User: How can a nanobody grip a mostly helical surface where small and nonpolar residues lie among charged ones? The target is a DinB superfamily protein from unclassified Phycisphaerae.

Target: MHIAKSGITGSFASLQAVLGQLADVLAALNDEQYVRQPVGVIDGSFGGHVRHCLDHCESLCRGAASGLIDYDQRERGTPVETSRTAALAAIASIERSLAALDDAALTLPLRVTTLLAGDRAAITSDSSLGRELAFVLSHTVHHYALLAAICRTLGVPTPARFGFAPSTISYLDSPACAR

Starting nanobody: QVQLQESGGGLVQAGGSLTLSCAVSGLTFSSFSFGWFRQAPGKEREFVAAIWKFLGTTYYTDSVKGRFTISRDNAKNTVFLQMNSLKPEDTAVYYCAATPLSSLVYLRSPEHMDYWGQGTQVTVSS

Modelled complex:
């Protein structure tokens, strides 16, 4: 008996799949829940965590085009933190950028700019698009665990496997697990 | 250049069946989700069915559930809509559409489709 492959193809598709999960959760919230500050559970609103995740995803997409990433450089005044409609539009834009990439791009060299001290010029480190994809995916999944906690305090159900890493989903769906 | 080309429309009697095809070129077929939309005279374009790119999961508007089946053939780069038990209310221009997006939230929405076919007329006589 052959073990069935995962239904997710390609490394960038893994990030798209977790962004699709987020879009599904956003559709299940109302605007008040999106911006509500959870008392005694986690710092930051659902919208704040979403903005943080999407800022990182957007930086990755820009880096794929420019060869340079600065995760600390953020667009001011975006409505993503306060508007579910804006977040859904941002997710769609990011997914379209990711869909234009294939696994040949994983070896693309990148430079990552980091501010190590407040009174120094930023330094630039060598990396690759594949390494930064792994970082952004892990960062996104980490925040989803926090979003799931917020949803529990709001009484909002989350989709099955929300906050699971793609490798965990593949294991759970494999024939070995299903026995 | 991306092209979606529908075929298989025509005139059919109520209770009959019809198969629509959508031949797709100019994109990586396996990286896209596909949908069928329809537009009756004087109405807005409405969602009919979608097939998701990751697992081939299908979704249908309530009025066609159990009667219509969307499918895709990756080897032929073709999307199908099998329409059974047709009713006069199914009369419309049917459009194939494509999007790289991965949530049903987008797949049900015409404004999130990146590419459209030209449409094929389906007429169901009573």
């Amino acid at each position: 008996m052959h073990i069935a492959k995962s239904g997710i193809t390609g490394s960038f598709a893994s990030l798209q799949a977790v962004l699709g999960q987020l879009a599904d959760v956003l559709a299940a919230l109302n605007d008040e829940q999106y911006v509500r500050q959870p008392v005694g559970v986690i710092d930051g609103s659902f919208g704040g965590h979403v903005r943080h995740c999407l800022d990182h995803c957007e930086s990755l997409c820009r880096g794929a085009a420019s060869g340079l990433i600065d995760y600390d450089q953020r667009e001011r005044g975006t409505p993503v933190e306060t508007s579910r409609t804006a977040a859904l539009a941002a997710i769609a834009s990011i997914e379209r950028s990711l869909a234009a990439l294939d696994d040949a791009a994983l070896t693309l060299p990148l430079r990552v700019t980091t501010l190590l001290a407040g009174d120094r010029a930023a330094i630039t480190s060598d990396s690759s698009l594949g390494r930064e994809l792994a970082f952004v995916l892990s960062h996104t999944v980490h925040h989803y665990a926090l979003l799931a906690a917020i949803c529990r305090t709001l009484g909002v159900p989350t989709p099955a496997r929300f906050g699971f890493a793609p490798s965990t989903i593949s294991y759970l769906d494999s024939p070995a697990c299903a026995r | 250049q991306v092209q979606l080309q529908e075929s298989g429309g025509g005139l059919v009697q109520a209770g009959g069946s019809l198969t629509l095809s959508c031949a797709v070129s100019g994109l990586t077929f396996s990286s896209f989700s596909f949908g069928w939309f329809r537009q009756a005279p004087g109405k807005e374009r409405e969602f009919v069915a979608a097939i998701w790119k990751f697992l081939g999961t299908t979704y249908y508007t309530d009025s066609v559930k159990g009667r219509f089946t969307i499918s895709r053939d990756n080897a032929k780069n073709t999307v199908f809509l099998q329409m059974n038990s047709l009713k006069p209310e199914d009369t419309a221009v049917y459009y194939c559409a494509a999007t790289p997006l991965s949530s049903l939230v987008y797949l049900r929405s015409p404004e999130h489709m990146d590419y459209w076919g030209q449409g094929t007329q389906v007429t169901v006589s009573s």

Advisor: It has to fit the nonpolar patches while giving buried polar groups a partner. All structures and binding outcomes here are computed, not measured. Numbering runs sequentially along each chain.

User: What does P100V+S102T+Y106H do in CDR3?

Advisor: It comes out ahead in the prediction and becomes the reference. Binder Val100 keeps proline's contacts, while Thr102 retains hydrogen bonds to target Gln16 and Glu95 and adds packing against both. Binder His106 lacks tyrosine's contact with target Ala23, which binder Val105 picks up. Target Asp24 now hydrogen-bonds to the backbone of binder Leu104 and Val105 instead of to Ser103. The loop may sit more snugly, but no single mutation can be credited.

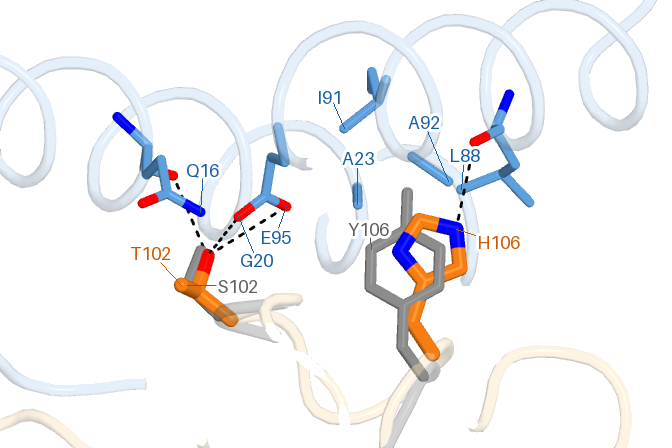
Y106H and S102T near target Gln16, Leu88 and Glu95, with old side chains gray, new ones orange and target residues blue. These views use one predicted model apiece and draw its polar contacts as dashes; the discussion ignores those that don't recur across predictions.

User: And F54L+L55F+S103K?

Advisor: This candidate comes out far behind, with no reliable placement on the target. In the reference, CDR2's Phe54 rests on target Ala17, binder Leu55 has no stable partner, and binder Ser103 lies against target Gly20. Lysine may be too long for that close approach.

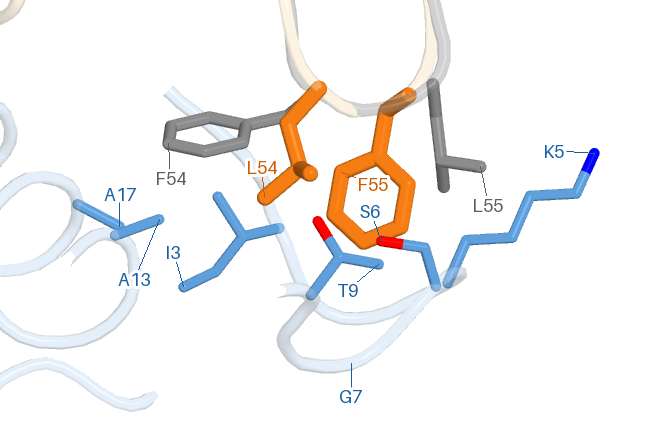
L55F and F54L, overlaid on the reference pose near target Lys5, Ala13 and Ala17.

User: What about F54Q+T102R+D114Q?

Advisor: The prediction puts it far behind, and its pose is uncertain. It removes the ring facing target Ala17, the threonine bridging target Gln16 and Glu95, and the charge paired with target Arg96. Any of these could matter.

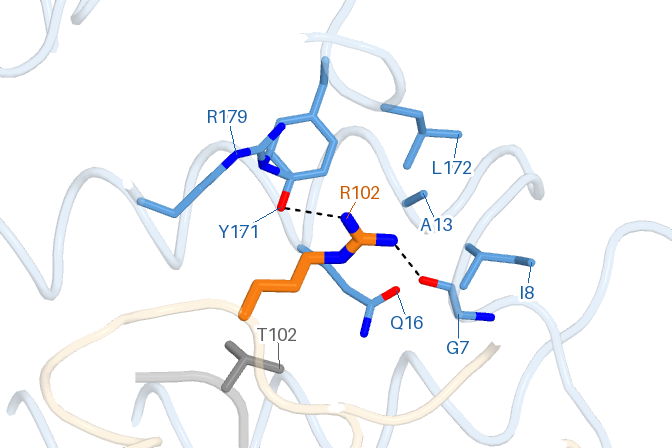
T102R with target Ile8, Ala13 and Gln16.

User: How does K53T+F54W+S103K fare?

Advisor: It falls far behind, without a dependable binding mode. Threonine may not reach target Gln16 as binder Lys53 does, and the larger side chains may crowd target Ala17 and Gly20.

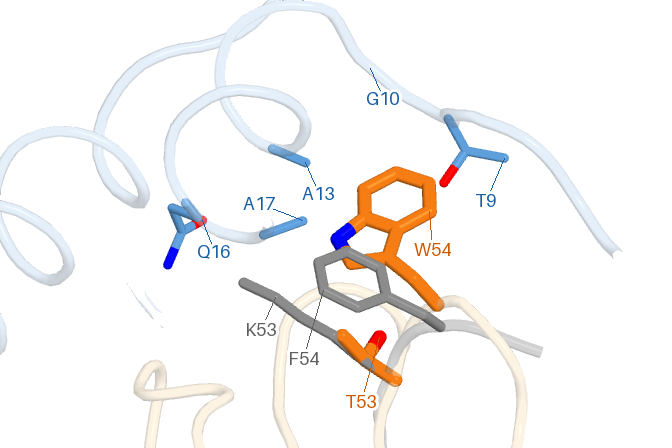
F54W and K53T, superimposed on the reference pose beside target Gln16 and Ala17.

User: What does S31K do in CDR1?

Advisor: It comes out ahead in the prediction and is carried forward. Serine has no consistent contact, whereas lysine hydrogen-bonds to the backbone of target Ala99 and Leu101. Its long, positive side chain plausibly suits the carbonyls exposed where that helix ends.

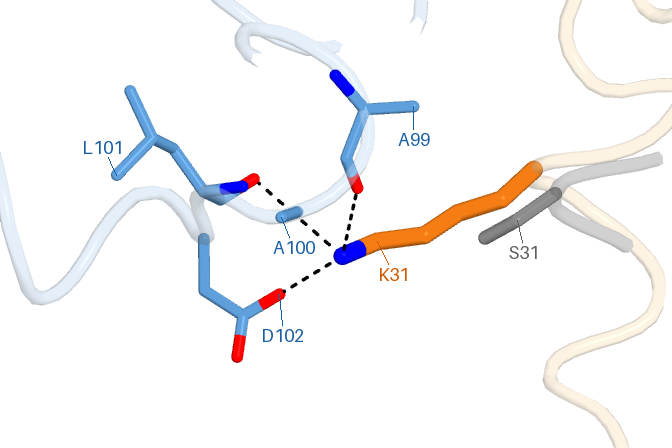
S31K beside target Ala99, Leu101 and Asp102.

User: And K31R+S103V+V105M?

Advisor: This lands far behind the new reference and cannot be placed with confidence. Branched valine may crowd target Gly20, methionine may fit poorly where binder Val105 meets target Ala23 and Ala27, or arginine may miss lysine's hydrogen bonds.

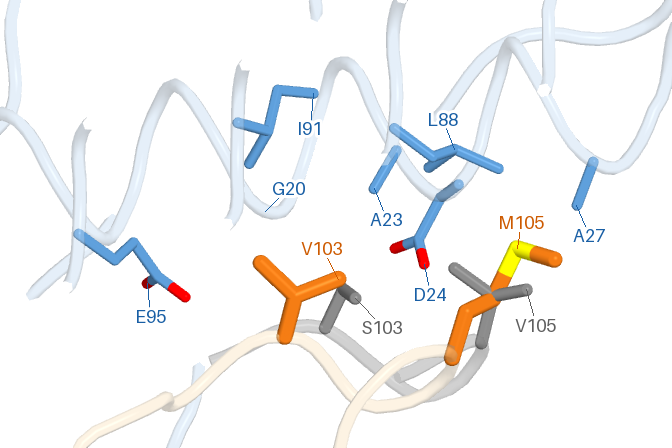
V105M and S103V with target Gly20, Ala23, Asp24 and Ala27.

User: What happens with F54I+L55Q+L101Y?

Advisor: It comes out far behind. Binder Phe54 covers target Ile8, Ala13 and Ala17, but isoleucine reaches only Ala17, and binder Gln55 finds no lasting partner. Binder Tyr101 trades packing on target Arg96 for a hydrogen bond. Elsewhere, binder Lys31, Thr102 and His112 lose some contact, suggesting a wider loosening.

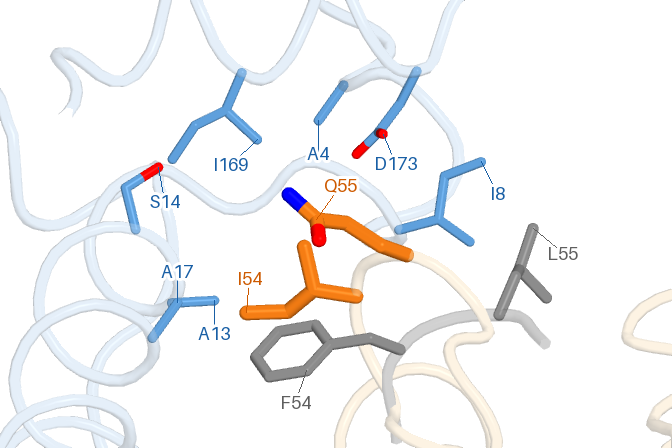
F54I and L55Q near target Ile8, Ala13 and Ala17.

User: How about R108K?

Advisor: The prediction is about level, so the reference stays. Neither side chain at this CDR3 position steadily touches the target.

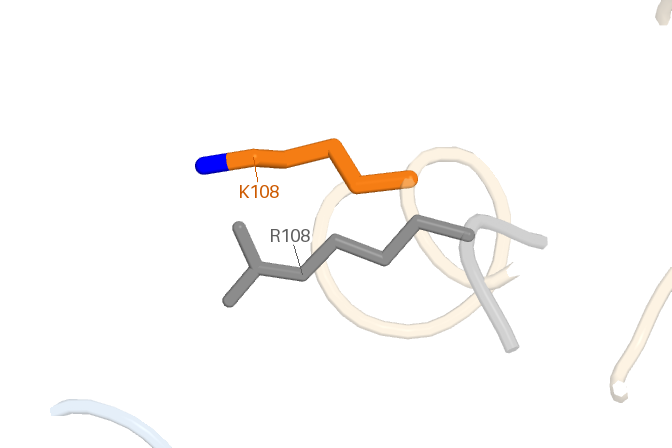
R108K, with no target residue near enough to draw.

User: And K53H?

Advisor: It comes out roughly even and is not kept. Lysine's hydrogen bond to target Gln16 gives way to glancing contact with Thr9 and Ala13, and binder Phe54 loses target Ala13. The lost contacts appear dispensable here.

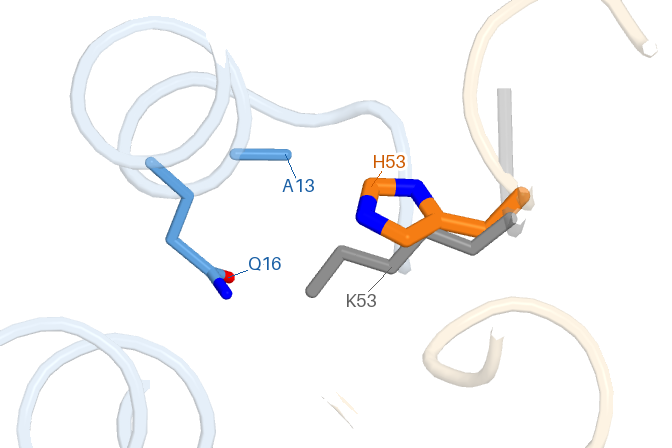
K53H beside target Ala13 and Gln16.

User: What of F54L+L55P+L101T?

Advisor: It trails far behind, with no trustworthy pose. Both the CDR2 ring and the leucine lying across target Ala92, Glu95 and Arg96 become smaller, probably reducing packing, while proline may distort CDR2.

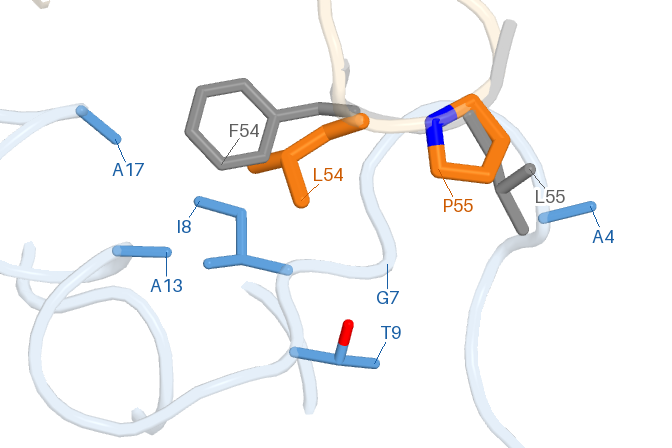
F54L and L55P, laid over the reference pose near target Ile8, Ala13 and Ala17.

User: How does L55D+S103A+H106W fare?

Advisor: This candidate comes out ahead in the prediction, and all three mutations join the reference. Binder Trp106 gives up histidine's hydrogen bond to the backbone of target Leu88, but extends its packing from target Leu88 and Ala92 to Ala23 and Ile91. Binder Ala103 still meets target Gly20, and binder Asp55 loses leucine's faint touch on target Lys5. Binder Val105 releases target Ala23, and binder His112 loses its bond to target Arg96. Broader nonpolar coverage may outweigh these losses, though tryptophan's effect is not isolated.

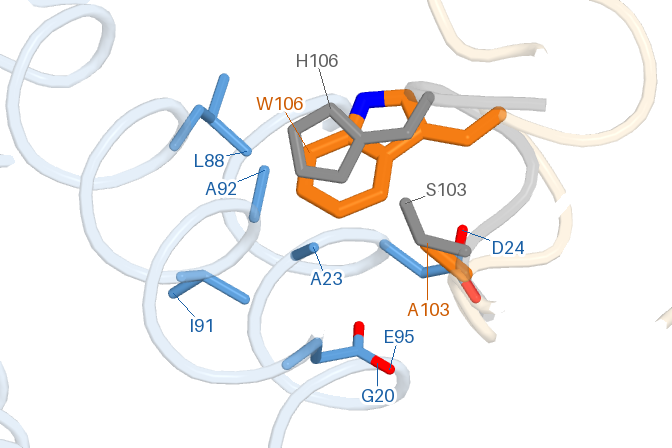
H106W and S103A with target Gly20, Ala23, Leu88, Ile91 and Ala92.

User: And K53V+L101M+D114N?

Advisor: The prediction places it far behind. Binder Met101 keeps leucine's partners and Val53 loses only a marginal contact, but neutral Asn114 forfeits the salt bridge to target Arg96. Binder Val100 also leaves that arginine, and binder Lys31 loses the salt bridge it makes to target Asp102 in the reference. Lost charge pairing is a plausible cause.

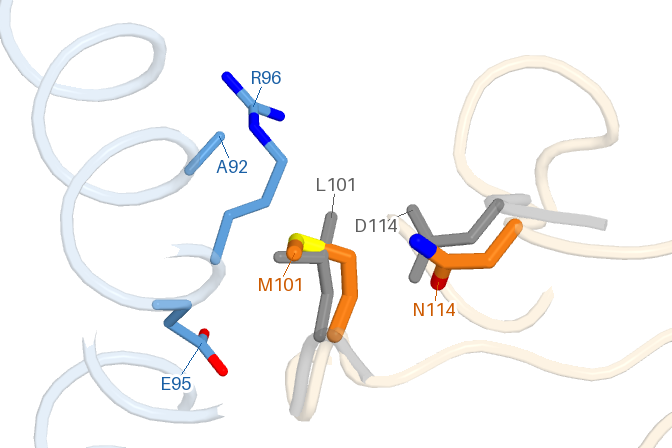
L101M and D114N near target Ala92, Glu95 and Arg96.

User: What does L104P do?

Advisor: It comes out behind. Binder Leu104 hydrogen-bonds through its backbone to target Asp24, whereas proline merely rests against it. Proline has no backbone NH to donate, which likely explains the result.

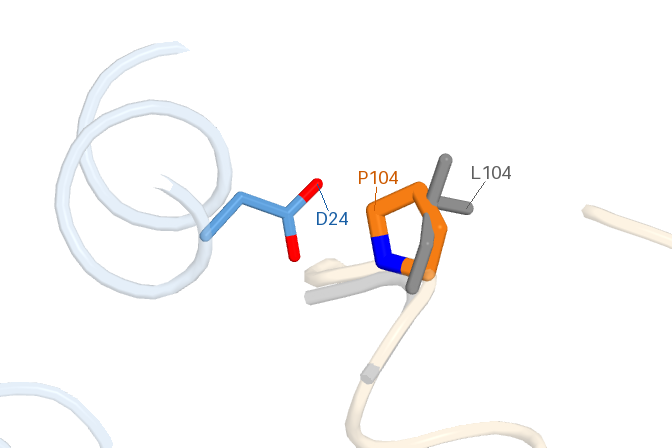
L104P beside target Asp24.

User: How about F54W+L101E+W106F?

Advisor: It ends up far behind, its placement unresolved. Tryptophan may overfill binder Phe54's site, which now includes target Pro166. Glutamate could be repelled by target Glu95, and phenylalanine offers less surface to the patch around target Ile91.

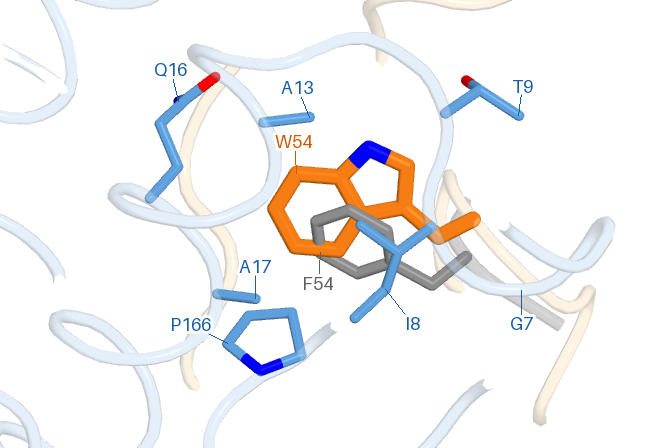
F54W with target Ile8, Ala13, Ala17 and Pro166.

User: And F54M+A103V+L104I?

Advisor: This comes out far behind, with too uncertain a pose to assign contacts. Flexible methionine may substitute poorly for a flat ring, and valine adds bulk opposite target Gly20. Isoleucine could in principle keep the backbone bond to target Asp24.

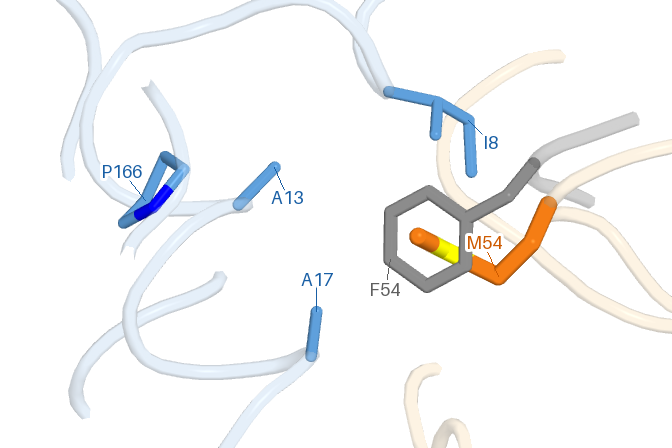
F54M near target Ile8, Ala13, Ala17 and Pro166.

User: What happens with K31T+A103S+W106Y?

Advisor: It comes out behind in the prediction. Binder Thr31 loses lysine's links to target Ala99 and Asp102. Binder Ser103 hydrogen-bonds to target Asp24, perhaps competing with binder Leu104 and Val105, whose backbone bonds disappear along with the valine's packing on target Ala27. Binder Tyr106 bonds to the backbone of target Leu88 instead of packing on it, and binder His112 regains its bond to target Arg96, apparently without making up the difference.

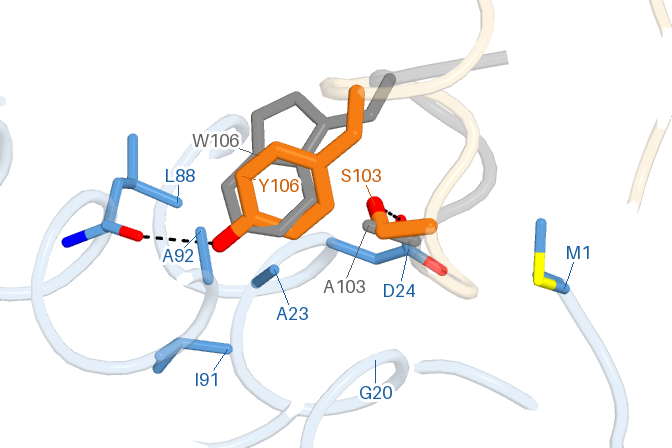
W106Y and A103S with target Gly20, Asp24, Leu88 and Ile91.

User: Which design is best overall?

Advisor: The one carrying S31K+L55D+P100V+S102T+S103A+Y106W comes out far ahead of the start, with a confidently predicted interface.

Its sequence: QVQLQESGGGLVQAGGSLTLSCAVSGLTFSKFSFGWFRQAPGKEREFVAAIWKFDGTTYYTDSVKGRFTISRDNAKNTVFLQMNSLKPEDTAVYYCAATVLTALVWLRSPEHMDYWGQGTQVTVSS

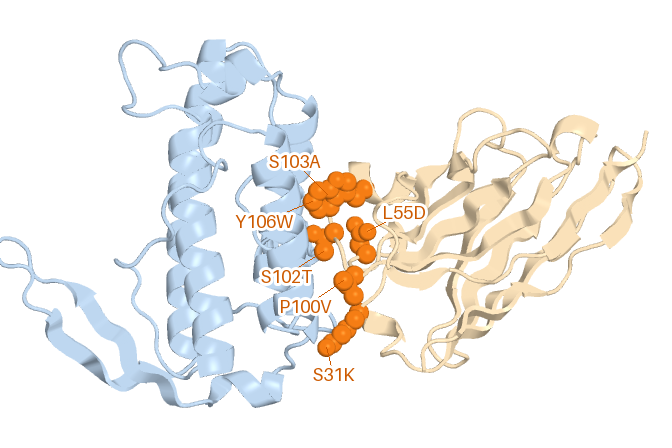
The final complex, with the target pale blue, the binder pale orange and side chains that differ from the start as orange spheres.

User: What does this target want from a binder?

Advisor: The predictions favor a closely fitted CDR3: Val100 and Leu101 against the helix bearing target Arg96, binder Thr102 between target Gln16 and Glu95, a small residue at 103 over target Gly20, and a broad aromatic at 106 on target Ala23, Leu88, Ile91 and Ala92. Backbone NH groups at binder 104 and 105 suit target Asp24. Around this core, they favor binder Phe54 on target Ile8, Ala13, Ala17 and Pro166, binder Lys31 reaching target Ala99 and Asp102, and binder Asp114 paired with target Arg96.

They disfavor proline at binder 104. Candidates that place lysine or valine at 103, or replace binder Phe54, Leu101 or Asp114, all come out far behind, though always with other mutations present, so those cautions remain inferences.